Side-chain changes in a minibinder for tRNA-specific 2-thiouridylase

The target is a tRNA-specific 2-thiouridylase from Eubacteriales.

Target sequence: MDGFNTFEKQDKVLLGLNSGSDAAAAMRILQQQGFAVQTFTAEHEVTPAGLLQLLADKAAELDCAFIATGHYARIEVDGEGLSHLLPAADTEADQSAALAGLPQEVLAKLVLPLGEFTKAEVAEMLADTAE

Starting binder sequence: SHNVFGDLEGFKEKVKIMKKVAEKFVEDEEKKEEIIKILDEIEELLNKEELTKEDKRRIKKLARRLIKIAPKAFPKDYKIAYSWMQFLNLVASQ

In silico complex, binder last:
């Protein structure tokens, strides 16, 4: 049941498209959730954490409330309201180690739509789009 | 998606965190009390020695109620509301 559409405003999210993530699936999920999705591709090779820092900087310029990538990792808010990076539900796909060291100002804006999905579920989602 | 009922300890921990967040960030006292009451019932069900099919159905219904309340309870804390909605929709879809 995917009845989440309680935010009627078109909040903008800046989605990083660089390789090493399933950006196409992340794009689809964000659009289904009602976000206006803008895309960004770093022109130079960057680490995943470096990409997220660039996204945070660019999001401020583009007035995007959120940043996102198609990395397999989770973000959870703790009891103090702080955002924490956690391993993905799919332990074989998990990319959380590559995202380590991000400051709170970046994590607080970060959305990772694939964190609760397995690679198999993502592949099935994308196959449905191909029809 | 993953099976939230297949990791009850993780589910219980998430509910405890959600209660702390509600206590700290929900300013409307009536909404705060309603949210805490719902989360307490979910926690009580999750702590039973045996989680029945009816218990799971009740938990999913309670999650759907929180989905309706959460955006209004966190009108300025969009990241918190988004995080809750993502998890609660996963619960409700089980």
């Amino acid at each position: 049941m995917d009845g989440f559409n309680t935010f009627e405003k078109q909040d903008k999210v800046l989605l990083g498209l660089n390789s090493g993530s399933d950006a196409a699936a992340a794009m689809r999920i964000l659009q289904q959730q009602g976000f206006a999705v803008q895309t960004f591709t770093a022109e130079h090779e960057v680490t995943p954490a470096g990409l997220l820092q660039l996204l945070a900087d660019k999001a401020a310029e583009l007035d995007c409330a959120f940043i996102a990538t198609g990395h397999y990792a989770r973000i959870e808010v703790d009891g103090e309201g702080l955002s924490h990076l956690l391993p993905a539900a799919d332990t074989e796909a998990d990319q959380s180690a590559a995202l380590a060291g991000l400051p709170q100002e970046v994590l607080a804006k970060l959305v990772l739509p694939l964190g609760e999905f397995t690679k198999a579920e993502v592949a099935e989602m994308l196959a449905d789009t191909a029809e | 998606s993953h099976n939230v009922f297949g990791d009850l300890e993780g589910f219980k921990e998430k509910v405890k965190i959600m209660k702390k967040v509600a206590e700290k960030f929900v300013e409307d006292e009536e909404k705060k009390e309603e949210i805490i009451k719902i989360l307490d019932e979910i926690e009580e069900l999750l702590n039973k020695e045996e989680l029945t099919k009816e218990d799971k159905r009740r938990i999913k219904k309670l999650a759907r109620r929180l989905i309706k309340i959460a955006p209004k309870a966190f009108p300025k804390d969009y990241k918190i509301a988004y995080s809750w909605m993502q998890f609660l929709n996963l619960v409700a879809s089980q």

All structures and binding effects here are computed, not measured.

Problem. The starting binder is the incumbent, the best design so far. Its R64, in helix 3, has no steady target contact. Does R to L at position 64 improve predicted recognition?

Solution. No, predicted recognition worsens. The variant has no reliable bound pose, and the contacts do not explain the loss.

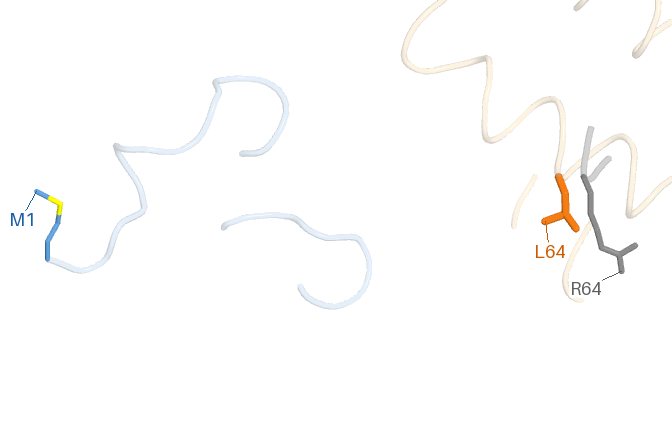
R to L at position 64 with target M1, showing the old side chain in gray, the new in orange and the target in blue. Only one of the repeated predictions is pictured each time, with dashes for its possible hydrogen bonds; the text goes by what most predictions agree on, which may be fewer bonds.

Problem. Binder K24, in helix 1, forms a salt bridge with target E80. Classify predicted binding after K to E at position 24 as increased, decreased or unchanged.

Solution. Predicted binding decreases, and the binder's placement becomes uncertain. Reversing the charge probably turns attraction to E80 into repulsion.

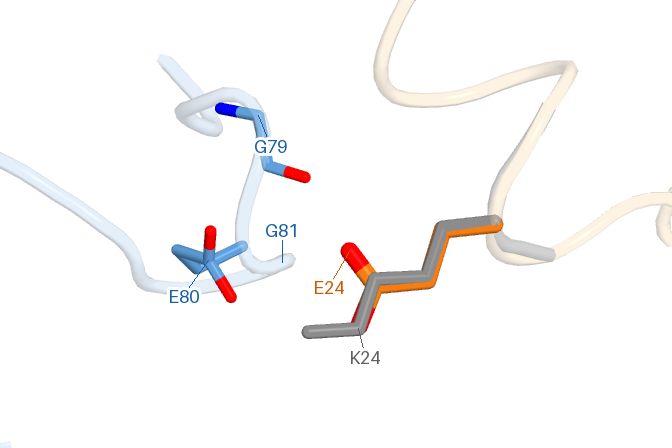
K to E at position 24, overlaid on the incumbent's pose, with target G79, E80 and G81.

Problem. A variant pairs K to E at position 24 with L to V at position 90, where the helix 4 leucine rests against target E116. Is it predicted to bind worse than the incumbent?

Solution. Yes, it is predicted to be worse, with no dependable pose. The charge reversal is harmful alone, so valine's share is unknown.

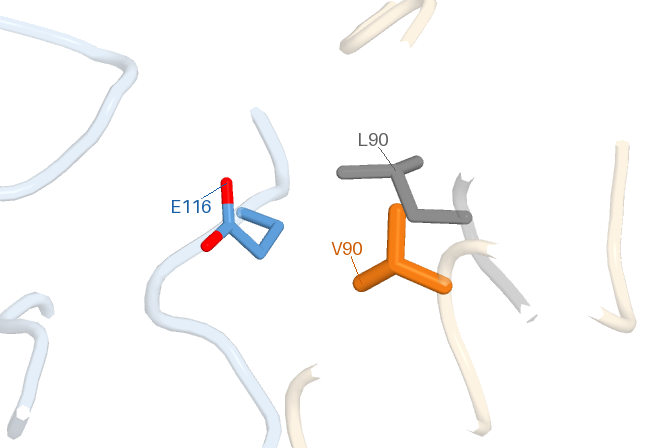
L to V at position 90, with target E116.

Problem. Binder Y82, in helix 4, touches target F4, Q33, F35 and V111, hydrogen bonding to Q33. Should Y to L at position 82 be considered a downgrade?

Solution. Yes, a predicted downgrade, and no convincing complex emerges. Leucine has neither ring nor hydroxyl, so it probably fits this partly aromatic, partly polar patch poorly.

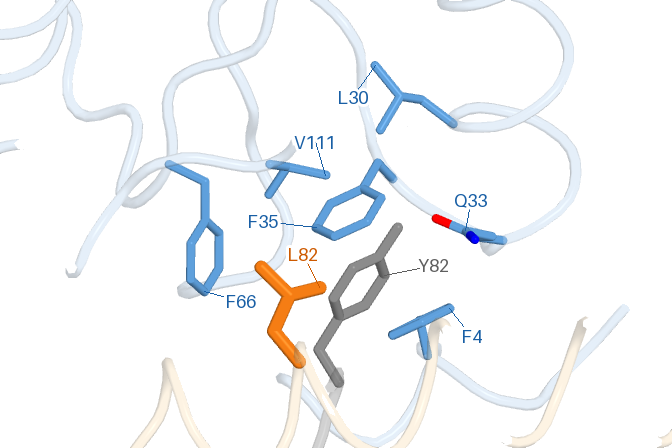
Y to L at position 82, with target F4, Q33, F35 and V111.

Problem. Binder H2, in the N-terminal loop, touches target A89 and shares a backbone hydrogen bond with E116. Binder Q86, in helix 4, grazes target L112 and P113. Would a variant with H to L at position 2 and Q to S at position 86 outcompete the incumbent?

Solution. No, it is expected to lose. Its pose is unresolved, and neither change can be blamed separately.

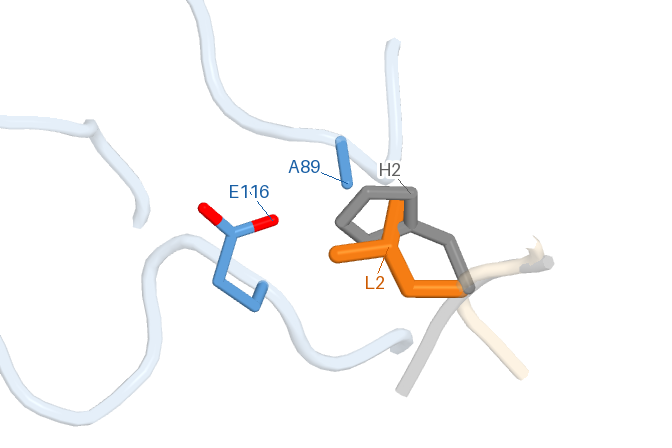
H to L at position 2, overlaid on the incumbent's pose, with target A89 and E116.

Problem. Binder Y78, in helix 4, lies against target F7, K9 and F66 and hydrogen bonds to K9. Does Y to R at position 78 improve recognition?

Solution. Yes, predicted recognition improves greatly, and this variant becomes the incumbent. R78 forms a salt bridge with target D11. Binder Y82 also switches its hydrogen bond to D11, leaving target Q33 and V111. Giving this carboxylate two partners probably outweighs the lost contacts.

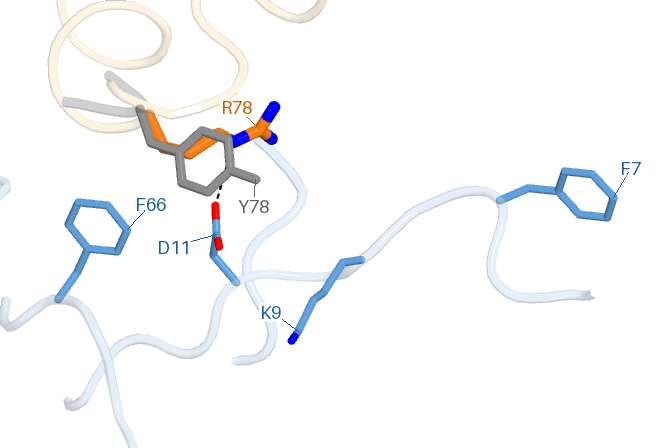
Y to R at position 78, with target F7, K9, D11 and F66.

Problem. In helix 1, binder K14 only brushes target E76, and binder K20 target G79. Classify the effect on binding of K to R at position 14 with K to Y at position 20.

Solution. Predicted binding decreases sharply. Binder R14 gains a salt bridge with target E76, and binder Y20 and I80 meet target G79 and V77, respectively. Binder S1 loses its backbone hydrogen bond to target E121, but the contacts hardly explain so large a drop.

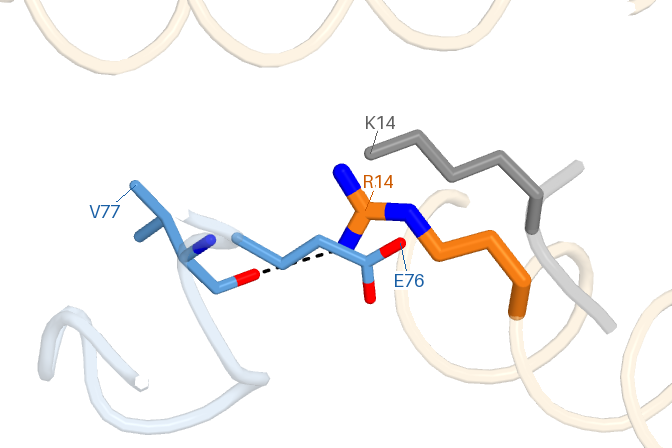
K to R at position 14, with target E76 and V77.

Problem. In the incumbent, H2 retains its backbone hydrogen bond with target E116. Is the variant with H to I at position 2 worse at binding?

Solution. No, it is predicted to be about equivalent, and the incumbent stays. I2 contacts target R74 and A89, but the backbone bond is gone and binder L90 leaves target E116. Gains and losses may cancel.

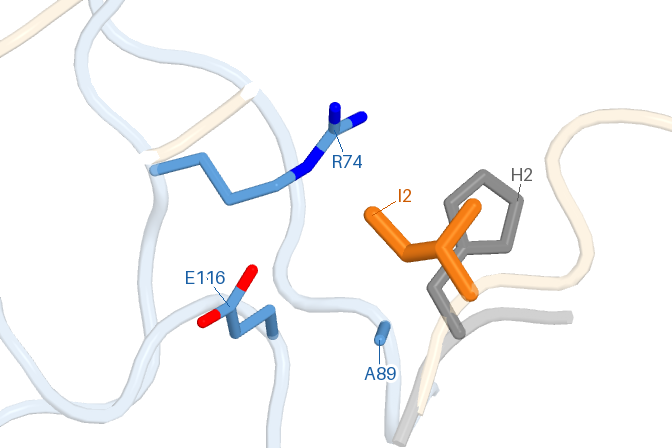
H to I at position 2, with target R74, A89 and E116.

Problem. Binder K14 skims target E76, and binder Q86 skims target Q33, L112 and P113. Is K to R at position 14 with Q to S at position 86 a downgrade?

Solution. Yes, a computed downgrade. R14 forms salt bridges with target E76 and E116 but approaches the positive R74, while binder S86 makes little contact. Binder I80 again meets target V77, and binder S1 again loses its bond to target E121. That loss recurs in both R14 variants, hinting that arginine disturbs the binder's N-terminus, though neither isolates it.

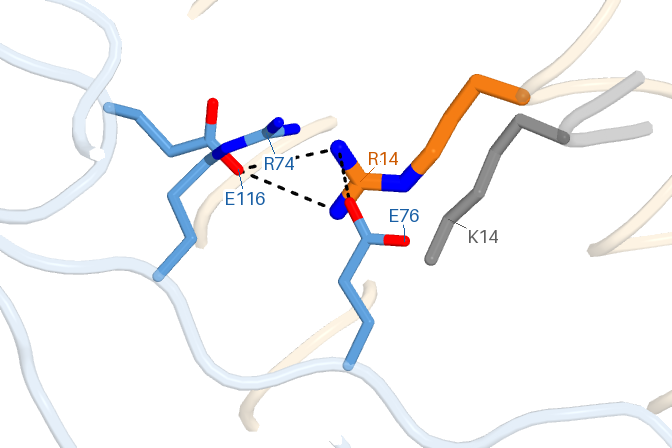
K to R at position 14, with target R74, E76 and E116.

Problem. Binder K79, in helix 4, touches target F66 and hydrogen bonds to S83 and the backbones of L107, A108 and L110. Would K to E at position 79 let a variant outcompete the incumbent?

Solution. No, it is predicted to lose. E79 scarcely reaches target F66 and A108. Lysine can donate hydrogen bonds to clustered backbone oxygens and glutamate cannot, which likely explains the loss.

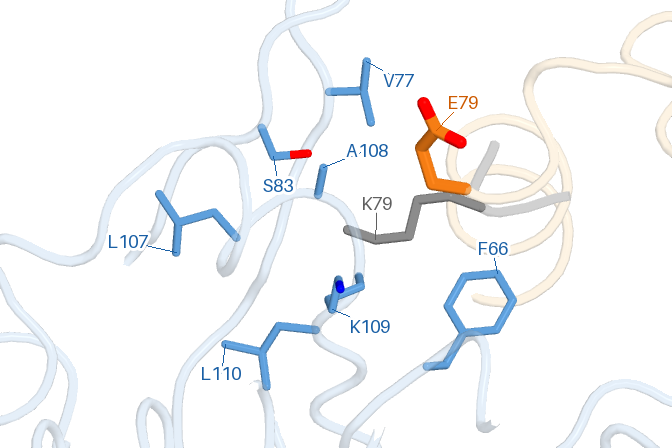
K to E at position 79, with target F66, S83, L107, A108 and L110.

Problem. Binder H2 bonds to the backbone of target E116, while binder Q86 makes only glancing contacts. Does H to L at position 2 with Q to K at position 86 improve recognition?

Solution. Yes, modelled recognition improves, and both changes join R78 in the incumbent. L2 keeps the backbone bond and nestles against target R74, A89 and E116, while binder K86 forms a salt bridge with E116. L2 fares poorly alongside S86 in the starting binder, so the new charge may matter, but neither change is tested alone.

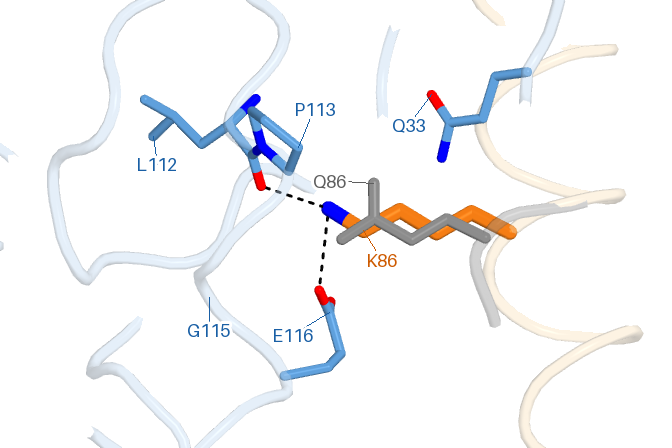
Q to K at position 86, with target Q33, L112, P113 and E116.

Problem. Binder K79 still hydrogen bonds to target S83 and the nearby backbone. Classify the effect on binding of K to A at position 79.

Solution. Predicted binding decreases. The binder adopts a different pose, with A79 against target F35 and F66. Since neutral alanine loses too, missing hydrogen bonds seem a better general explanation than charge repulsion alone.

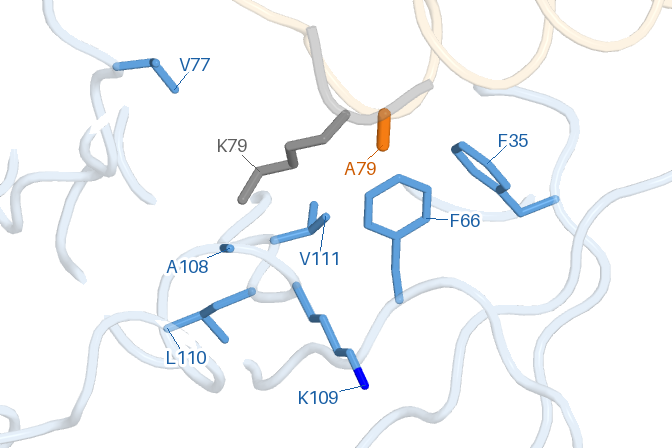
K to A at position 79, with target F35, F66, A108 and L110.

Problem. The backbone of binder S1 hydrogen bonds to target E121. Does S to K at position 1 make binding worse?

Solution. No, computed binding is about the same, and serine stays. K1 keeps the bond and adds contact with target F117. A bond made through the backbone plausibly tolerates different side chains.

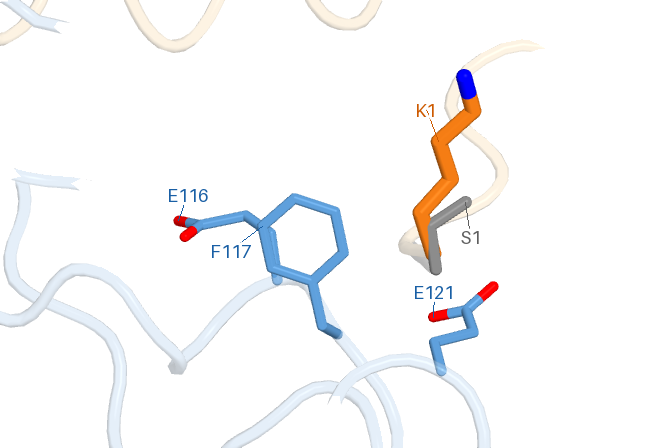
S to K at position 1, with target E116, F117 and E121.

Problem. Binder Y82 now sits among target F7, F35 and F66 and hydrogen bonds to D11. We would like to know whether Y to D at position 82 is a downgrade.

Solution. Yes, a large predicted downgrade, with no trustworthy pose. Aspartate probably forfeits the aromatic packing while placing a negative charge beside target D11.

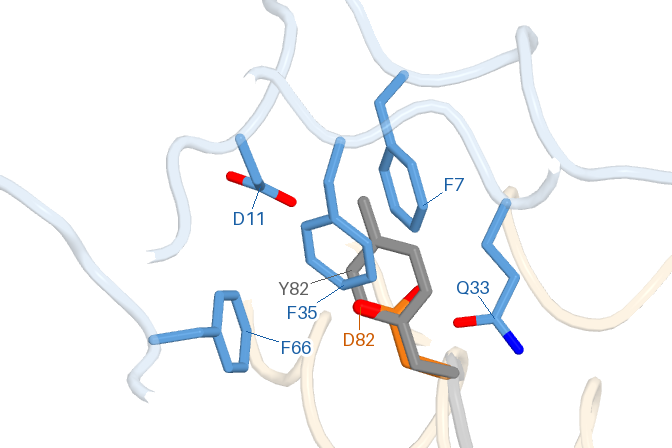
Y to D at position 82, overlaid on the incumbent's pose, with target F7, D11, F35 and F66.

Problem. Binder I67, in helix 3, leans on target D2. Would a variant with I to V at position 67 outcompete the incumbent?

Solution. Plausibly not; they are predicted to be evenly matched, and the change is not kept. V67 has no steady target contact, and binder M85 loses touch with target G3, suggesting that these contacts contribute little.

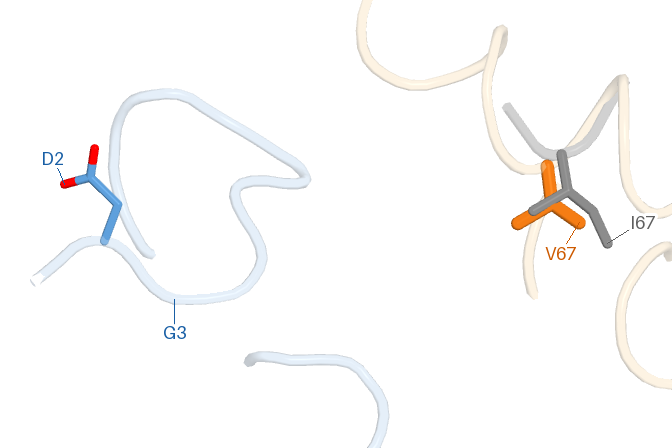
I to V at position 67, with target D2 and G3.

Problem. Binder L2 contacts target R74, A89 and E116, and binder M85, in helix 4, covers target G3, F4 and F7. Does L to N at position 2 with M to L at position 85 improve recognition?

Solution. No, predicted recognition worsens. L85 keeps the same partners, but N2 only grazes E116. Binder S1 loses its bond to target E121, and binder P71 leaves target T6. Polar asparagine may loosen the N-terminal loop, although the two changes are not separated.

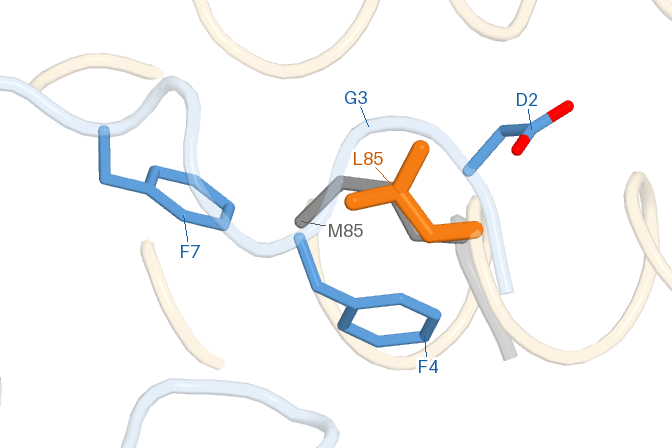
M to L at position 85, with target G3, F4 and F7.

Problem. Binder R78 touches target F7, hydrogen bonds to the K9 backbone and pairs with D11. Classify the effect on binding of R to W at position 78.

Solution. Predicted binding decreases greatly, and no clear pose is found. Tryptophan, like tyrosine, cannot form the salt bridge, so this site appears to prefer positive charge to aromatic bulk.

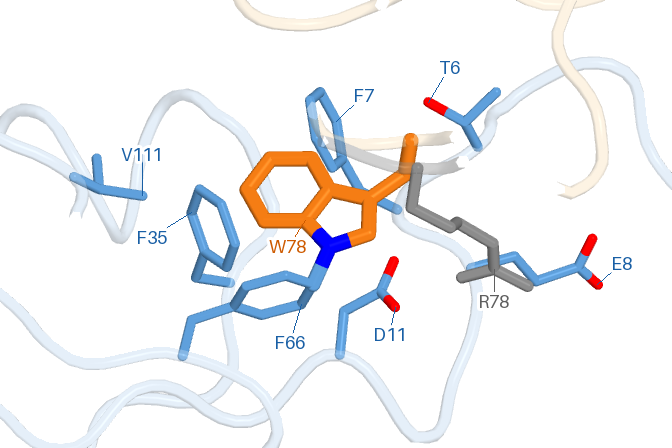
R to W at position 78, with target F7, D11, F35 and F66.

Problem. Binder I67 still rests on target D2. Is the variant with I to A at position 67 worse at binding than the incumbent?

Solution. No, it is predicted to be better and becomes the incumbent. A67 keeps contact with D2, now joined by binder K68. Binder R78 gains target F66, while binder P71 loses target T6. Alanine is smaller and more helix-friendly than branched isoleucine or valine, which may help helix 3 settle against the target.

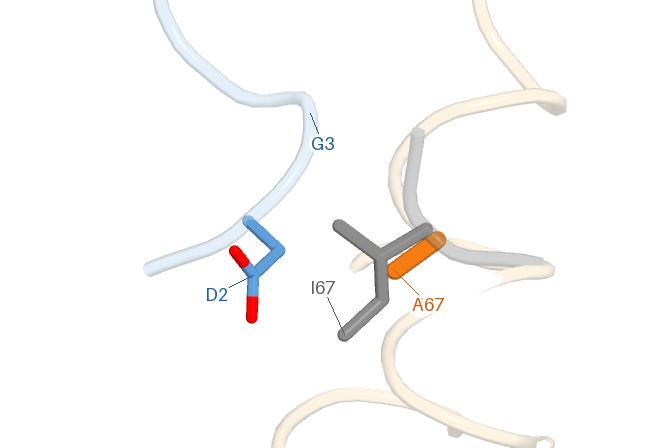
I to A at position 67, with target D2 and G3.

The best design overall carries L2, A67, R78 and K86. It has a confidently modelled interface and is predicted to bind far better than the start.

Its sequence: SLNVFGDLEGFKEKVKIMKKVAEKFVEDEEKKEEIIKILDEIEELLNKEELTKEDKRRIKKLARRLAKIAPKAFPKDRKIAYSWMKFLNLVASQ

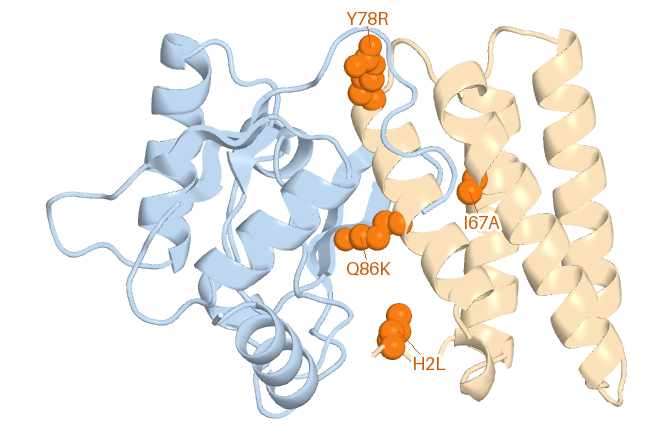
The whole final complex, with the target pale blue, the binder pale orange and the side chains that differ from the start as orange spheres.

The predictions favor an interface built on binder helix 4: arginine at 78 for target D11, lysine at 79 for target S83 and the backbone of L107, A108 and L110, and tyrosine at 82 for both D11 and the target's phenylalanine cluster. Around that core, they favor lysine at 24 opposite target E80, a small alanine at 67 beside target D2, and leucine at 2 together with lysine at 86 around target E116. Binder position 1 accepts serine or lysine.

They disfavor acidic side chains at binder positions 24, 79 and 82, aromatic ones at 78, alanine at 79, and leucine at 64 or 82. They also caution against choosing changes for added contacts alone, since both variants with arginine at 14 gain salt bridges yet are predicted to bind worse.